The target is DUF4248 domain-containing protein, from Bacteroidales, and the binder is an antibody Fv, a heavy and a light variable domain.

Target sequence: MSDFKIHAYGLQELAMLYFPNSTPQSASNQLKKWMNKEKLLAKLEDAGYSTGQKILTPRQVRTITDHVGEP

Starting antibody, heavy then light: VH: EVQLVESGGVLVKPGGSLKLSCAASGFTIKDKYISWVRQTPEKRLEWVATIWHGDDAKYYTDDVKGRFTVSRDNARNNLFLQMSHLRSEDTGIYYCSRIRIASSNAFWGRGTTLTVSS VL: DIQMTQSPTSLSVSVGETVTITCRISENESNQLAWYQQKEGKSPQLLVYAASNLADGVPSRFSGSGSGTQYSLKINSLQSEDFGNYYCQHKIFQLVTFGGGTKVEIK

The two are predicted to dock like this:
Amino acid sequence: MSDFKIHAYGLQELAMLYFPNSTPQSASNQLKKWMNKEKLLAKLEDAGYSTGQKILTPRQVRTITDHVGEP
Amino acid sequence: EVQLVESGGVLVKPGGSLKLSCAASGFTIKDKYISWVRQTPEKRLEWVATIWHGDDAKYYTDDVKGRFTVSRDNARNNLFLQMSHLRSEDTGIYYCSRIRIASSNAFWGRGTTLTVSS
Amino acid sequence: DIQMTQSPTSLSVSVGETVTITCRISENESNQLAWYQQKEGKSPQLLVYAASNLADGVPSRFSGSGSGTQYSLKINSLQSEDFGNYYCQHKIFQLVTFGGGTKVEIK
């Protein structure tokens, strides 16, 4: 059975998995809102994230999913 | 075919301990969020615990913190719920479940019944 | 602390009627809500995910709607196989909460 896997994602691509009913831009904005929460942002920065990234590394994707849950 | 099969539910006296098992087939529990959810005699559904992949990240409802531990055996594709200091309020049907909120790829086991009574 | 209020607690209805069940959530940062159906003696089954998406194989007479703090499940022209219990479910990150349930029974 096909399922979510940790790998590199476009930020918009990952956001659409969390918010399947949103437009691509709205989903991205919502995911960025989550990513900018103080505790998660600090973990993402430790994983090499910088604001404005359009592609997330596997480590950054794992960091997000560890914090907010699987899409 | 995806299956989750719970086992180990029995009658236990208050204060007792019990370990529930959940055998998964048709998918691997490694790298997956798998949860325990219980259904009370009043038919309420209550989330109990979740375990995530390789970091063994574990999450619990406040009511069971310090009493319940979720764990897994990736090699045997089994999930466990170790329970201690059981109370009558822990009585219910315990389901192992892949809970999703943004995806239709969700499934539940058949449940195992725990009764905590003197 | 997330409060979920599901109403009504029970409904007594006839085949062919339209049913609406509501779920109110005290806190929500997203439209991530699911609806489940549980028939007697069975485990819960997903009906709706992401507030309004029908799960695979669910009849089109079911629909979900809502955003923010209030969500609804609607069953148009209820069929005999639709009697049972219904639950909303919300998830904020790792925290999972279920509504108290709605029993839908034959009048």

Each chain is numbered sequentially from its first residue. Every structure and every verdict below was computed, with binding judged from modelled complexes and how good their interfaces looked; nothing was measured.

The first mutant, light E29P + light F93L, ranked worse than the starting design, which stayed the best design so far. Light E29, in the first light-chain binding loop (CDR-L1), had made a salt bridge with target K37 and a backbone hydrogen bond to target Q30; P29 kept no steady contact. Light F93, in CDR-L3, had packed against target W34, K37, H67 and V68, while L93 reached only H67. Losing a charge pair and an aromatic ring together probably hurt, though the two edits cannot be separated.

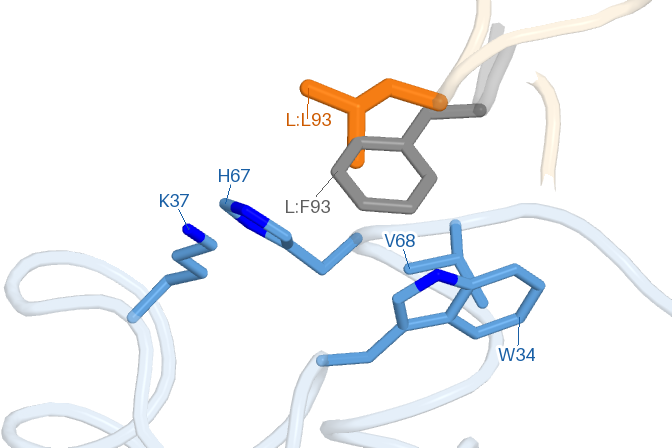
Light F93L, with target W34, K37, H67 and V68; the old side chain is gray, the new one orange and the target's residues blue. Dashes in these pictures mark polar contacts in a single prediction; the description keeps to bonds found in a majority of the models.

Light S52L + light F93R was also a predicted loss, so the starting design was kept. In CDR-L2, light S52 had hydrogen-bonded to target N21, and L52 merely packed against it. At light 93, arginine touched only target H67. A positive charge is a doubtful replacement for an aromatic ring beside target W34 and the like-charged K37, which may be part of the reason.

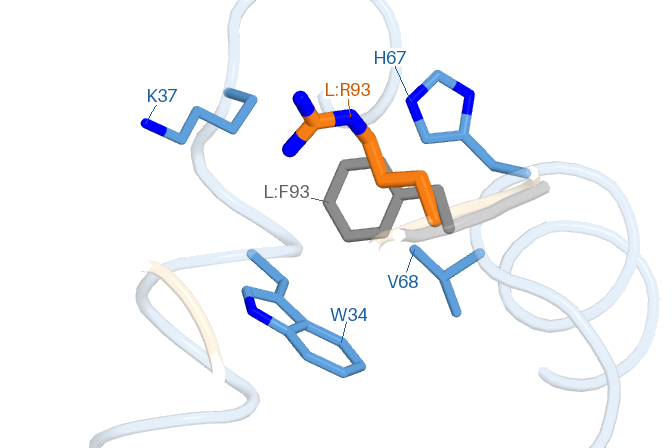
Light F93R, with target W34, K37, H67 and V68.

Heavy Y33I + heavy W52L ranked level with the best design so far and was not carried forward. In CDR-H1, Y33 had packed on target G69 and E70, and I33 kept E70. In CDR-H2, W52 had packed on target T65 and D66, and L52 kept D66. Elsewhere, heavy Y59 lost its hydrogen bond to the backbone of D66, while heavy I101 gained packing on target Y18 and W34. The smaller greasy side chains seem to have preserved enough contact to break even.

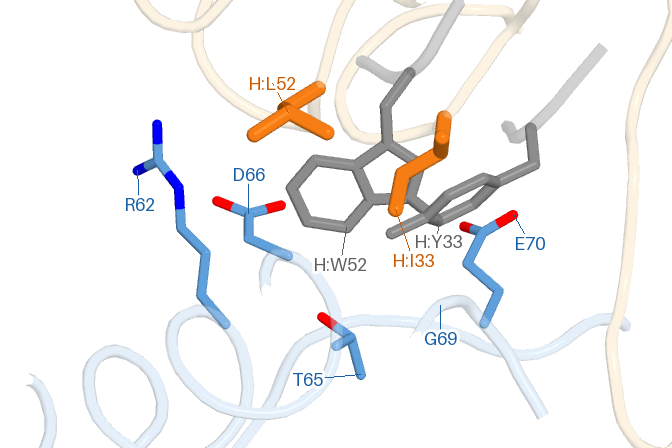
Heavy Y33I and heavy W52L, with target R62, T65, D66, G69 and E70.

For light Y49F + light K91R, the predicted effect was neutral, and the starting design remained the reference. Light Y49, a framework residue, had only grazed target P20, and F49 made no steady contact. In CDR-L3, K91 had brushed V68 and G69, whereas R91 packed on G69 and hydrogen-bonded to the backbone of E70. The contacts do not show why that extra bond brought no advantage.

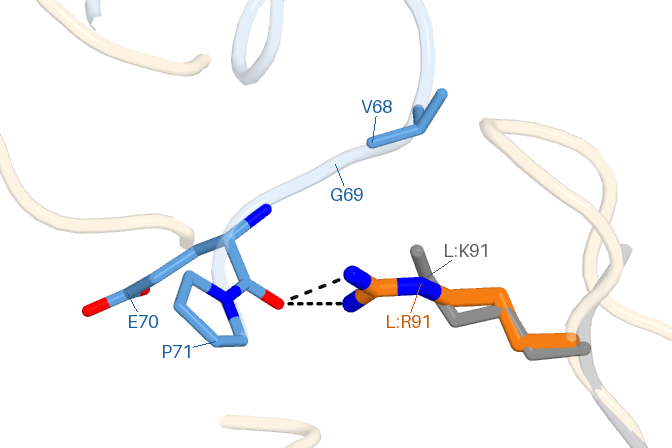
Light K91R, with target V68, G69, E70 and P71.

Light Q32E + light F93Y is expected to be a much weaker binder than the best design so far, and it was dropped. Light Q32, in CDR-L1, had hydrogen-bonded to the backbone of target Y18 and packed on F19; light F93 had its packing around W34. The model did not place this mutant reliably, so its new contacts cannot be read. One possible factor is the polar hydroxyl that tyrosine adds where phenylalanine had packed.

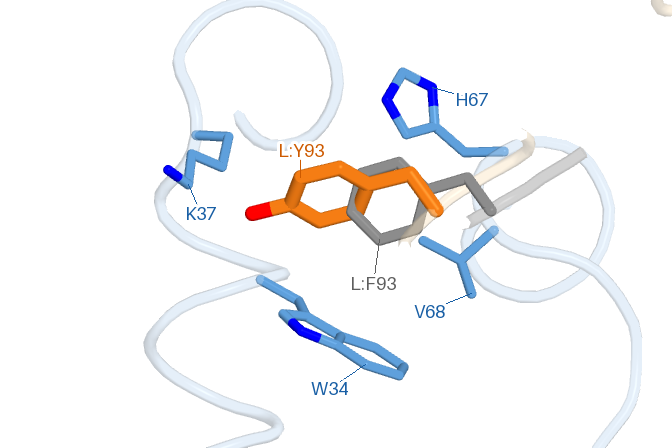
Light F93Y, with target W34, K37, H67 and V68.

Heavy R100G + light F93E brought a large predicted loss, leaving the starting design in place. Heavy R100, in CDR-H3, had paired with target D3 and hydrogen-bonded to the backbone of P71, and glycine has no side chain to do either. Glutamate at light 93 gives up the aromatic surface that had faced W34 and V68. With no dependable placement of the complex, the blame cannot be divided.

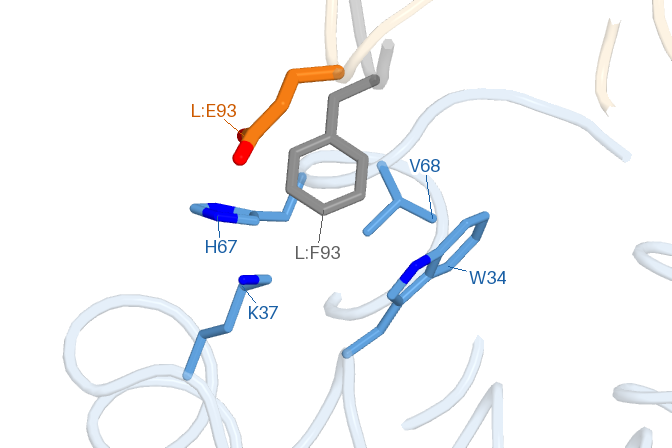
Light F93E, laid onto the earlier design's pose, with target W34, K37, H67 and V68.

Heavy K32A + light N53Y ranked about the same, so the best design so far did not change. Heavy K32, in CDR-H1, had packed on target D3, and A32 only skimmed E70. In CDR-L2, N53 had hydrogen-bonded to target N21; Y53 instead bonded to the backbone of P20 and packed on P20 and N21, while neighboring S52 lost its bond to N21. The tyrosine's broader packing may have balanced what was lost.

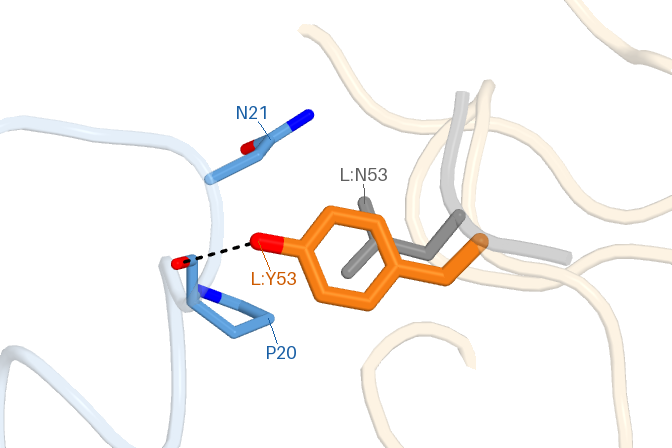
Light N53Y, with target P20 and N21.

Heavy H53R + light F93E ranked far worse, and the starting design was retained. Heavy H53, in CDR-H2, had packed on target R62 and hydrogen-bonded to it, and light F93 had packed around W34. Arginine sets a second positive charge near R62, and glutamate removes the ring; either could have contributed. Again the predicted placement was too uncertain to show the new contacts.

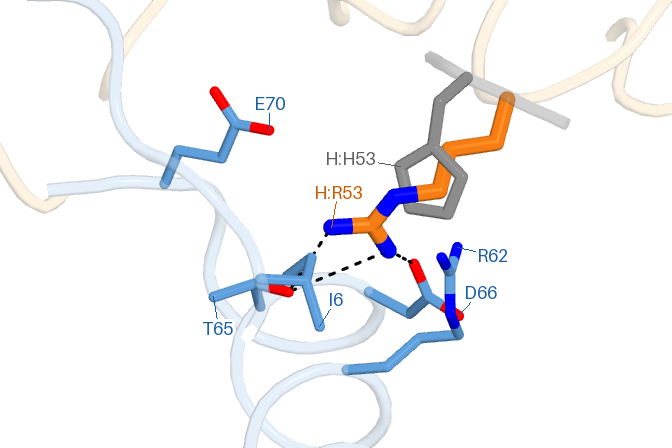
Heavy H53R, with target I6, R62, T65, D66 and E70.

Heavy H53W + light E29F made no real difference to the ranking and was not adopted. W53 gave up the hydrogen bond to target R62 but packed on both I6 and R62. F29 gave up the salt bridge with K37 and the backbone bond to Q30, and packed on W34 instead. Aromatic packing plausibly made up for the lost polar contacts, so neither original side chain looks irreplaceable.

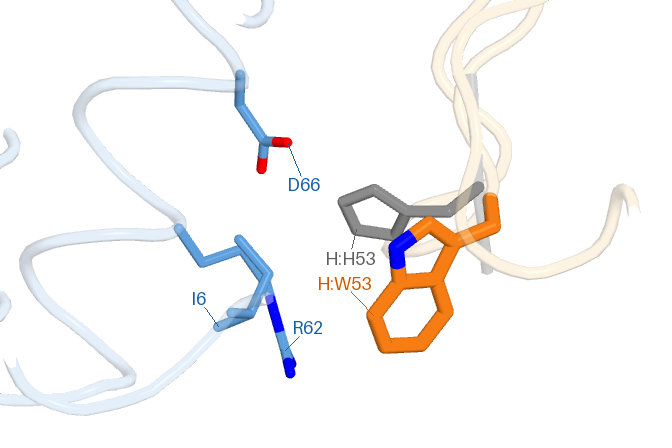
Heavy H53W, with target I6, R62 and D66.

Heavy W52N + heavy R100L ranked better than the starting design and became the best design so far. N52 replaced tryptophan's packing on target T65 and D66 with a hydrogen bond to the backbone of D66. L100 lost the salt bridge with D3 and the bond to the backbone of P71, but packed on E70. Heavy Y33 also gained a hydrogen bond to the backbone of D66, and I101 packed on Y18 and G69. A small polar side chain appears to suit the exposed backbone at D66, but the gain belongs to the pair.

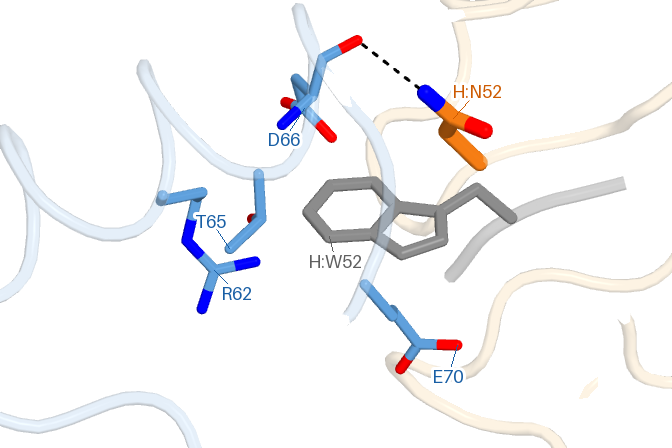
Heavy W52N, with target R62, T65, D66 and E70.

Heavy I101V + light Q94W, built on that mutant, was a further predicted gain and became the new best design so far. Heavy I101, in CDR-H3, had packed on target Y18, G69, E70 and P71 and shared backbone hydrogen bonds with E70 and P71; V101 held no steady contact. In CDR-L3, Q94 had bonded to the backbone of D66 and H67, while W94 only grazed H67. Heavy N105 now packed on D3, and light E29 hydrogen-bonded to W34. On balance these contacts do not explain the improvement.

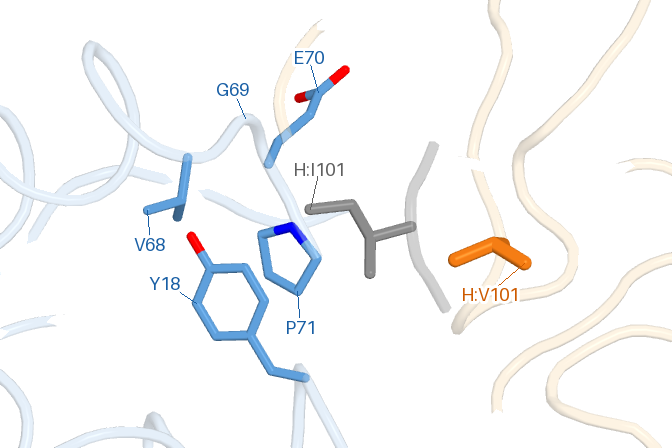
Heavy I101V, with target Y18, V68, G69, E70 and P71.

Heavy Y33T + heavy H53R is expected to be a far weaker binder than this new best, which stayed in place. Y33 had packed on target G69 and hydrogen-bonded to the backbone of T65, D66 and G69; T33 only brushed G69 and E70. R53 formed a salt bridge with D66, yet sat close to the like-charged R62. That repulsion, together with the lost tyrosine contacts, may outweigh the new pairing.

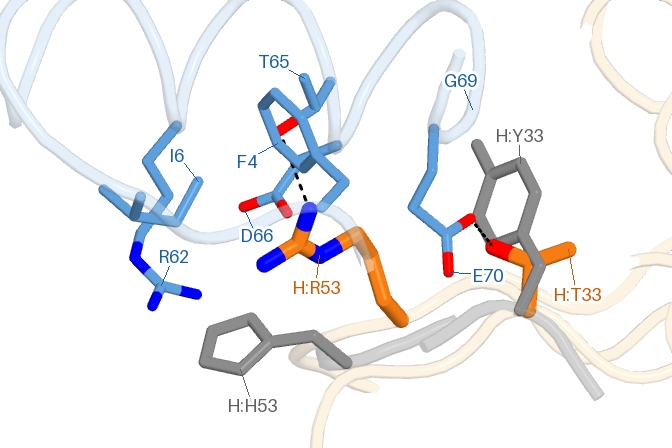
Heavy H53R and heavy Y33T, with target F4, I6, R62, T65, D66, G69 and E70.

Heavy S104T + light F93V had a strongly negative predicted effect, so the best design so far was unchanged. In CDR-H3, S104 had grazed target M1, and T104 packed on it. At light 93, the ring had packed on W34, K37 and V68, while valine just touched H67 and V68. Valine is probably too small to fill the aromatic's place, and added heavy Y33 contacts with T65 and E70 did not rescue the ranking.

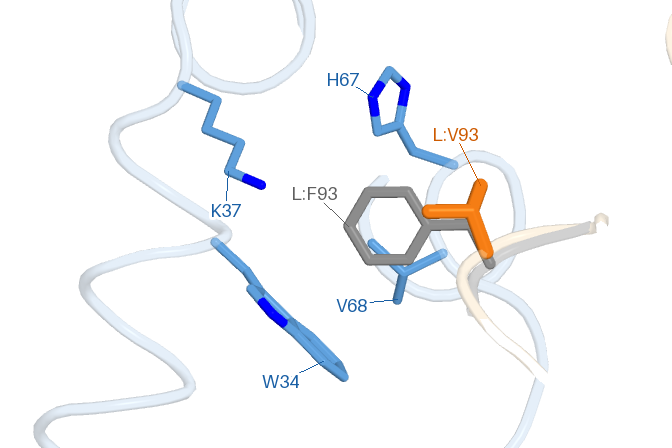
Light F93V, with target W34, K37, H67 and V68.

Light S30F + light I92F ranked worse and was set aside. In CDR-L1, S30 had packed on target F19, and F30 reached W34 as well. In CDR-L3, I92 had lightly touched W34, and F92 made no steady contact. Light E29 lost its hydrogen bond to W34, and heavy Y33 exchanged packing on G69 for packing on E70. The bulkier rings may have disturbed these neighbors, but the contacts alone do not settle it.

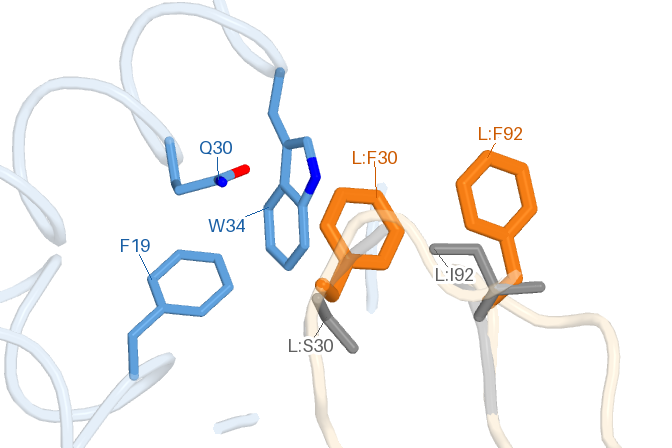
Light S30F and light I92F, with target F19, Q30 and W34.

Light S30P + light F93Y ranked far below the best design so far, which was kept. P30 still packed on target F19 and added Q30. Y93 held W34 and V68 but no longer packed on K37, and heavy N105 lost its packing on D3. The extra hydroxyl may again fit poorly among largely nonpolar contacts, though S30P could share the blame.

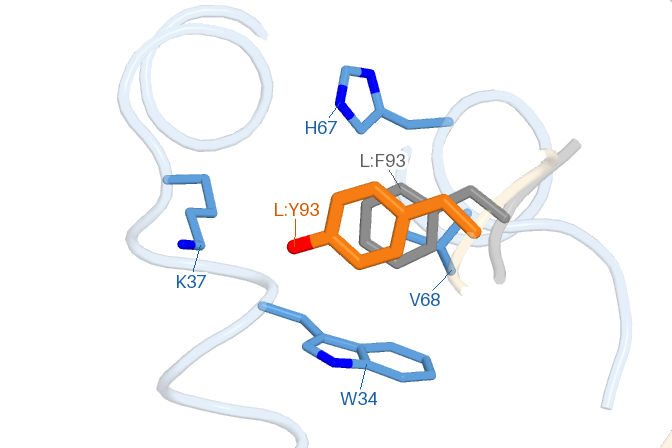
Light F93Y, with target W34, K37, H67 and V68.

Heavy N52R + light Q32M was predicted to be no better and no worse, and was not carried forward. R52 kept the hydrogen bond to the backbone of target D66 and packed on that residue, but came near the like-charged K43. M32, like Q32 before it, barely met Y18 and P20. Heavy D31 lost its salt bridge with R62. Attraction to D66 and repulsion from K43 may roughly cancel.

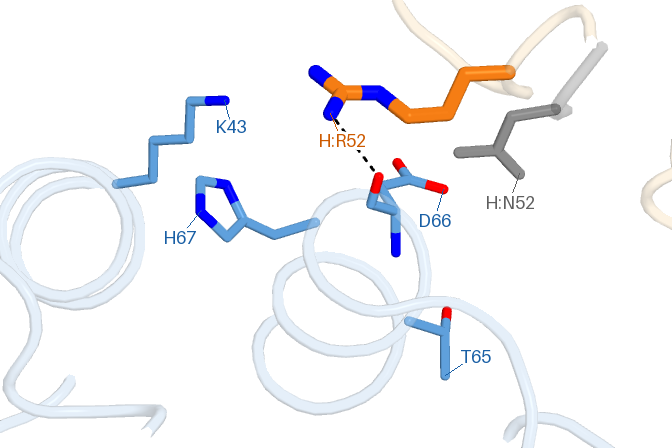
Heavy N52R, with target K43, T65, D66 and H67.

Light E29D + light N53V was a large predicted loss, so the best design so far stood. E29 had formed a salt bridge with target K33 and a hydrogen bond to W34; the shorter D29 only grazed Q30 and K33. V53 could not replace N53's hydrogen bond to N21, since its side chain is nonpolar. Both changes removed polar contacts, and their shares remain unknown.

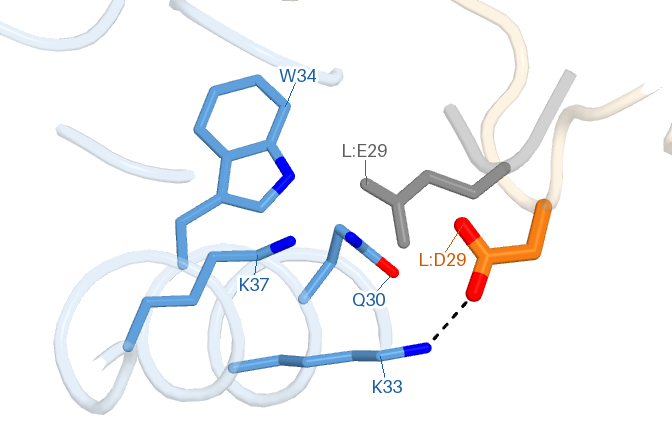
Light E29D, with target Q30, K33, W34 and K37.

Heavy L100M + heavy S103V ranked much worse and was rejected. M100 kept packing on target E70 and added M1, while V103 packed on M1 where S103 had only skimmed P71. Yet heavy H53 lost its hydrogen bond to R62, and N105 lost all its contact with D3. More greasy contact with M1 apparently did not repay those polar losses.

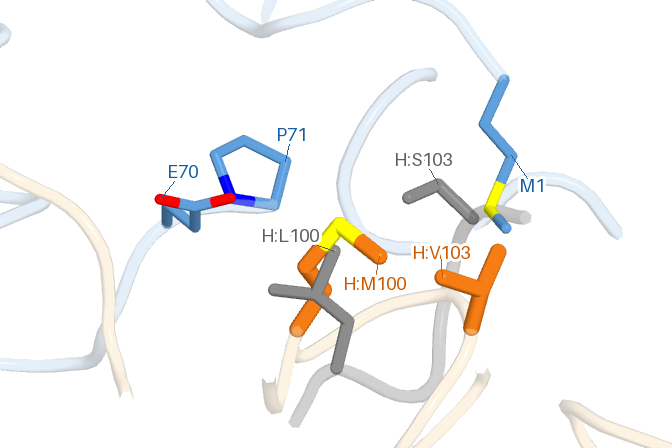
Heavy L100M and heavy S103V, with target M1, E70 and P71.

The overall best is therefore the starting antibody carrying heavy W52N + heavy R100L + heavy I101V + light Q94W, and it ranks far better than the start.

Final antibody, heavy then light: VH: EVQLVESGGVLVKPGGSLKLSCAASGFTIKDKYISWVRQTPEKRLEWVATINHGDDAKYYTDDVKGRFTVSRDNARNNLFLQMSHLRSEDTGIYYCSRILVASSNAFWGRGTTLTVSS VL: DIQMTQSPTSLSVSVGETVTITCRISENESNQLAWYQQKEGKSPQLLVYAASNLADGVPSRFSGSGSGTQYSLKINSLQSEDFGNYYCQHKIFWLVTFGGGTKVEIK

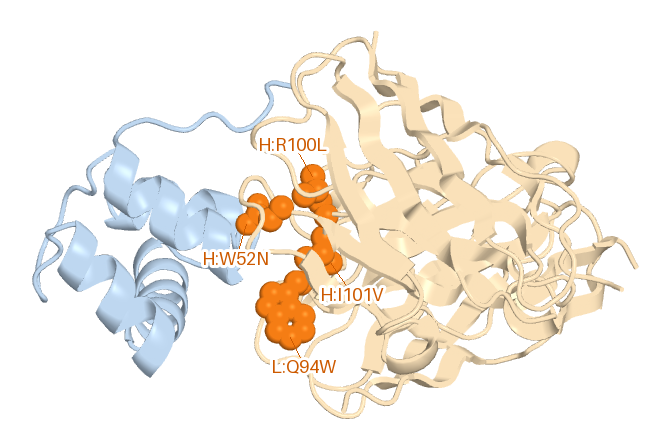
The whole final complex, with the target pale blue, the binder pale orange and the side chains that differ from the start shown as orange spheres.

What the predictions favor for this target is an aromatic anchor ringed by well-placed polar contacts. Light F93 is the clearest case: it packs on target W34, K37 and V68, and every mutant that replaced it, with leucine, valine, tyrosine, arginine or glutamate, ranked worse. Each carried a second edit, so the evidence is consistent rather than isolated.

Around target D66, heavy 52 favors a side chain that can hydrogen-bond to the backbone. Asparagine arrived in a winning pair, and arginine kept the bond without further gain. Heavy Y33 contributes similar bonds in the final model; isoleucine was tolerated in the starting design, but threonine appeared in a heavy loss. At heavy 53, histidine or tryptophan beside target R62 looks acceptable, while arginine featured in two large losses and is best avoided.

On the acidic side of the site, heavy K32 and R98 pair with target D3 and E70 in the final model, and N105 bonds to D3. R98 and N105 were never varied, and K32A cost nothing overall when paired with light N53Y, so their importance is inferred. Heavy 100 does not need a positive charge: leucine came with a gain, whereas methionine came with a loss alongside S103V. Valine at heavy 101 and tryptophan at light 94 are favored only as a pair, for reasons the contacts leave open.

On the light chain, E29 suits target K33 and W34; shortening it to aspartate or replacing it with proline accompanied losses, though phenylalanine broke even beside heavy H53W. Light 53 favors a side chain that can hydrogen-bond near target P20 and N21, as asparagine and tyrosine do, over valine. Above all, the predictions advise against trading the ring at light 93 for something smaller, charged or more polar, and against adding positive charge next to R62.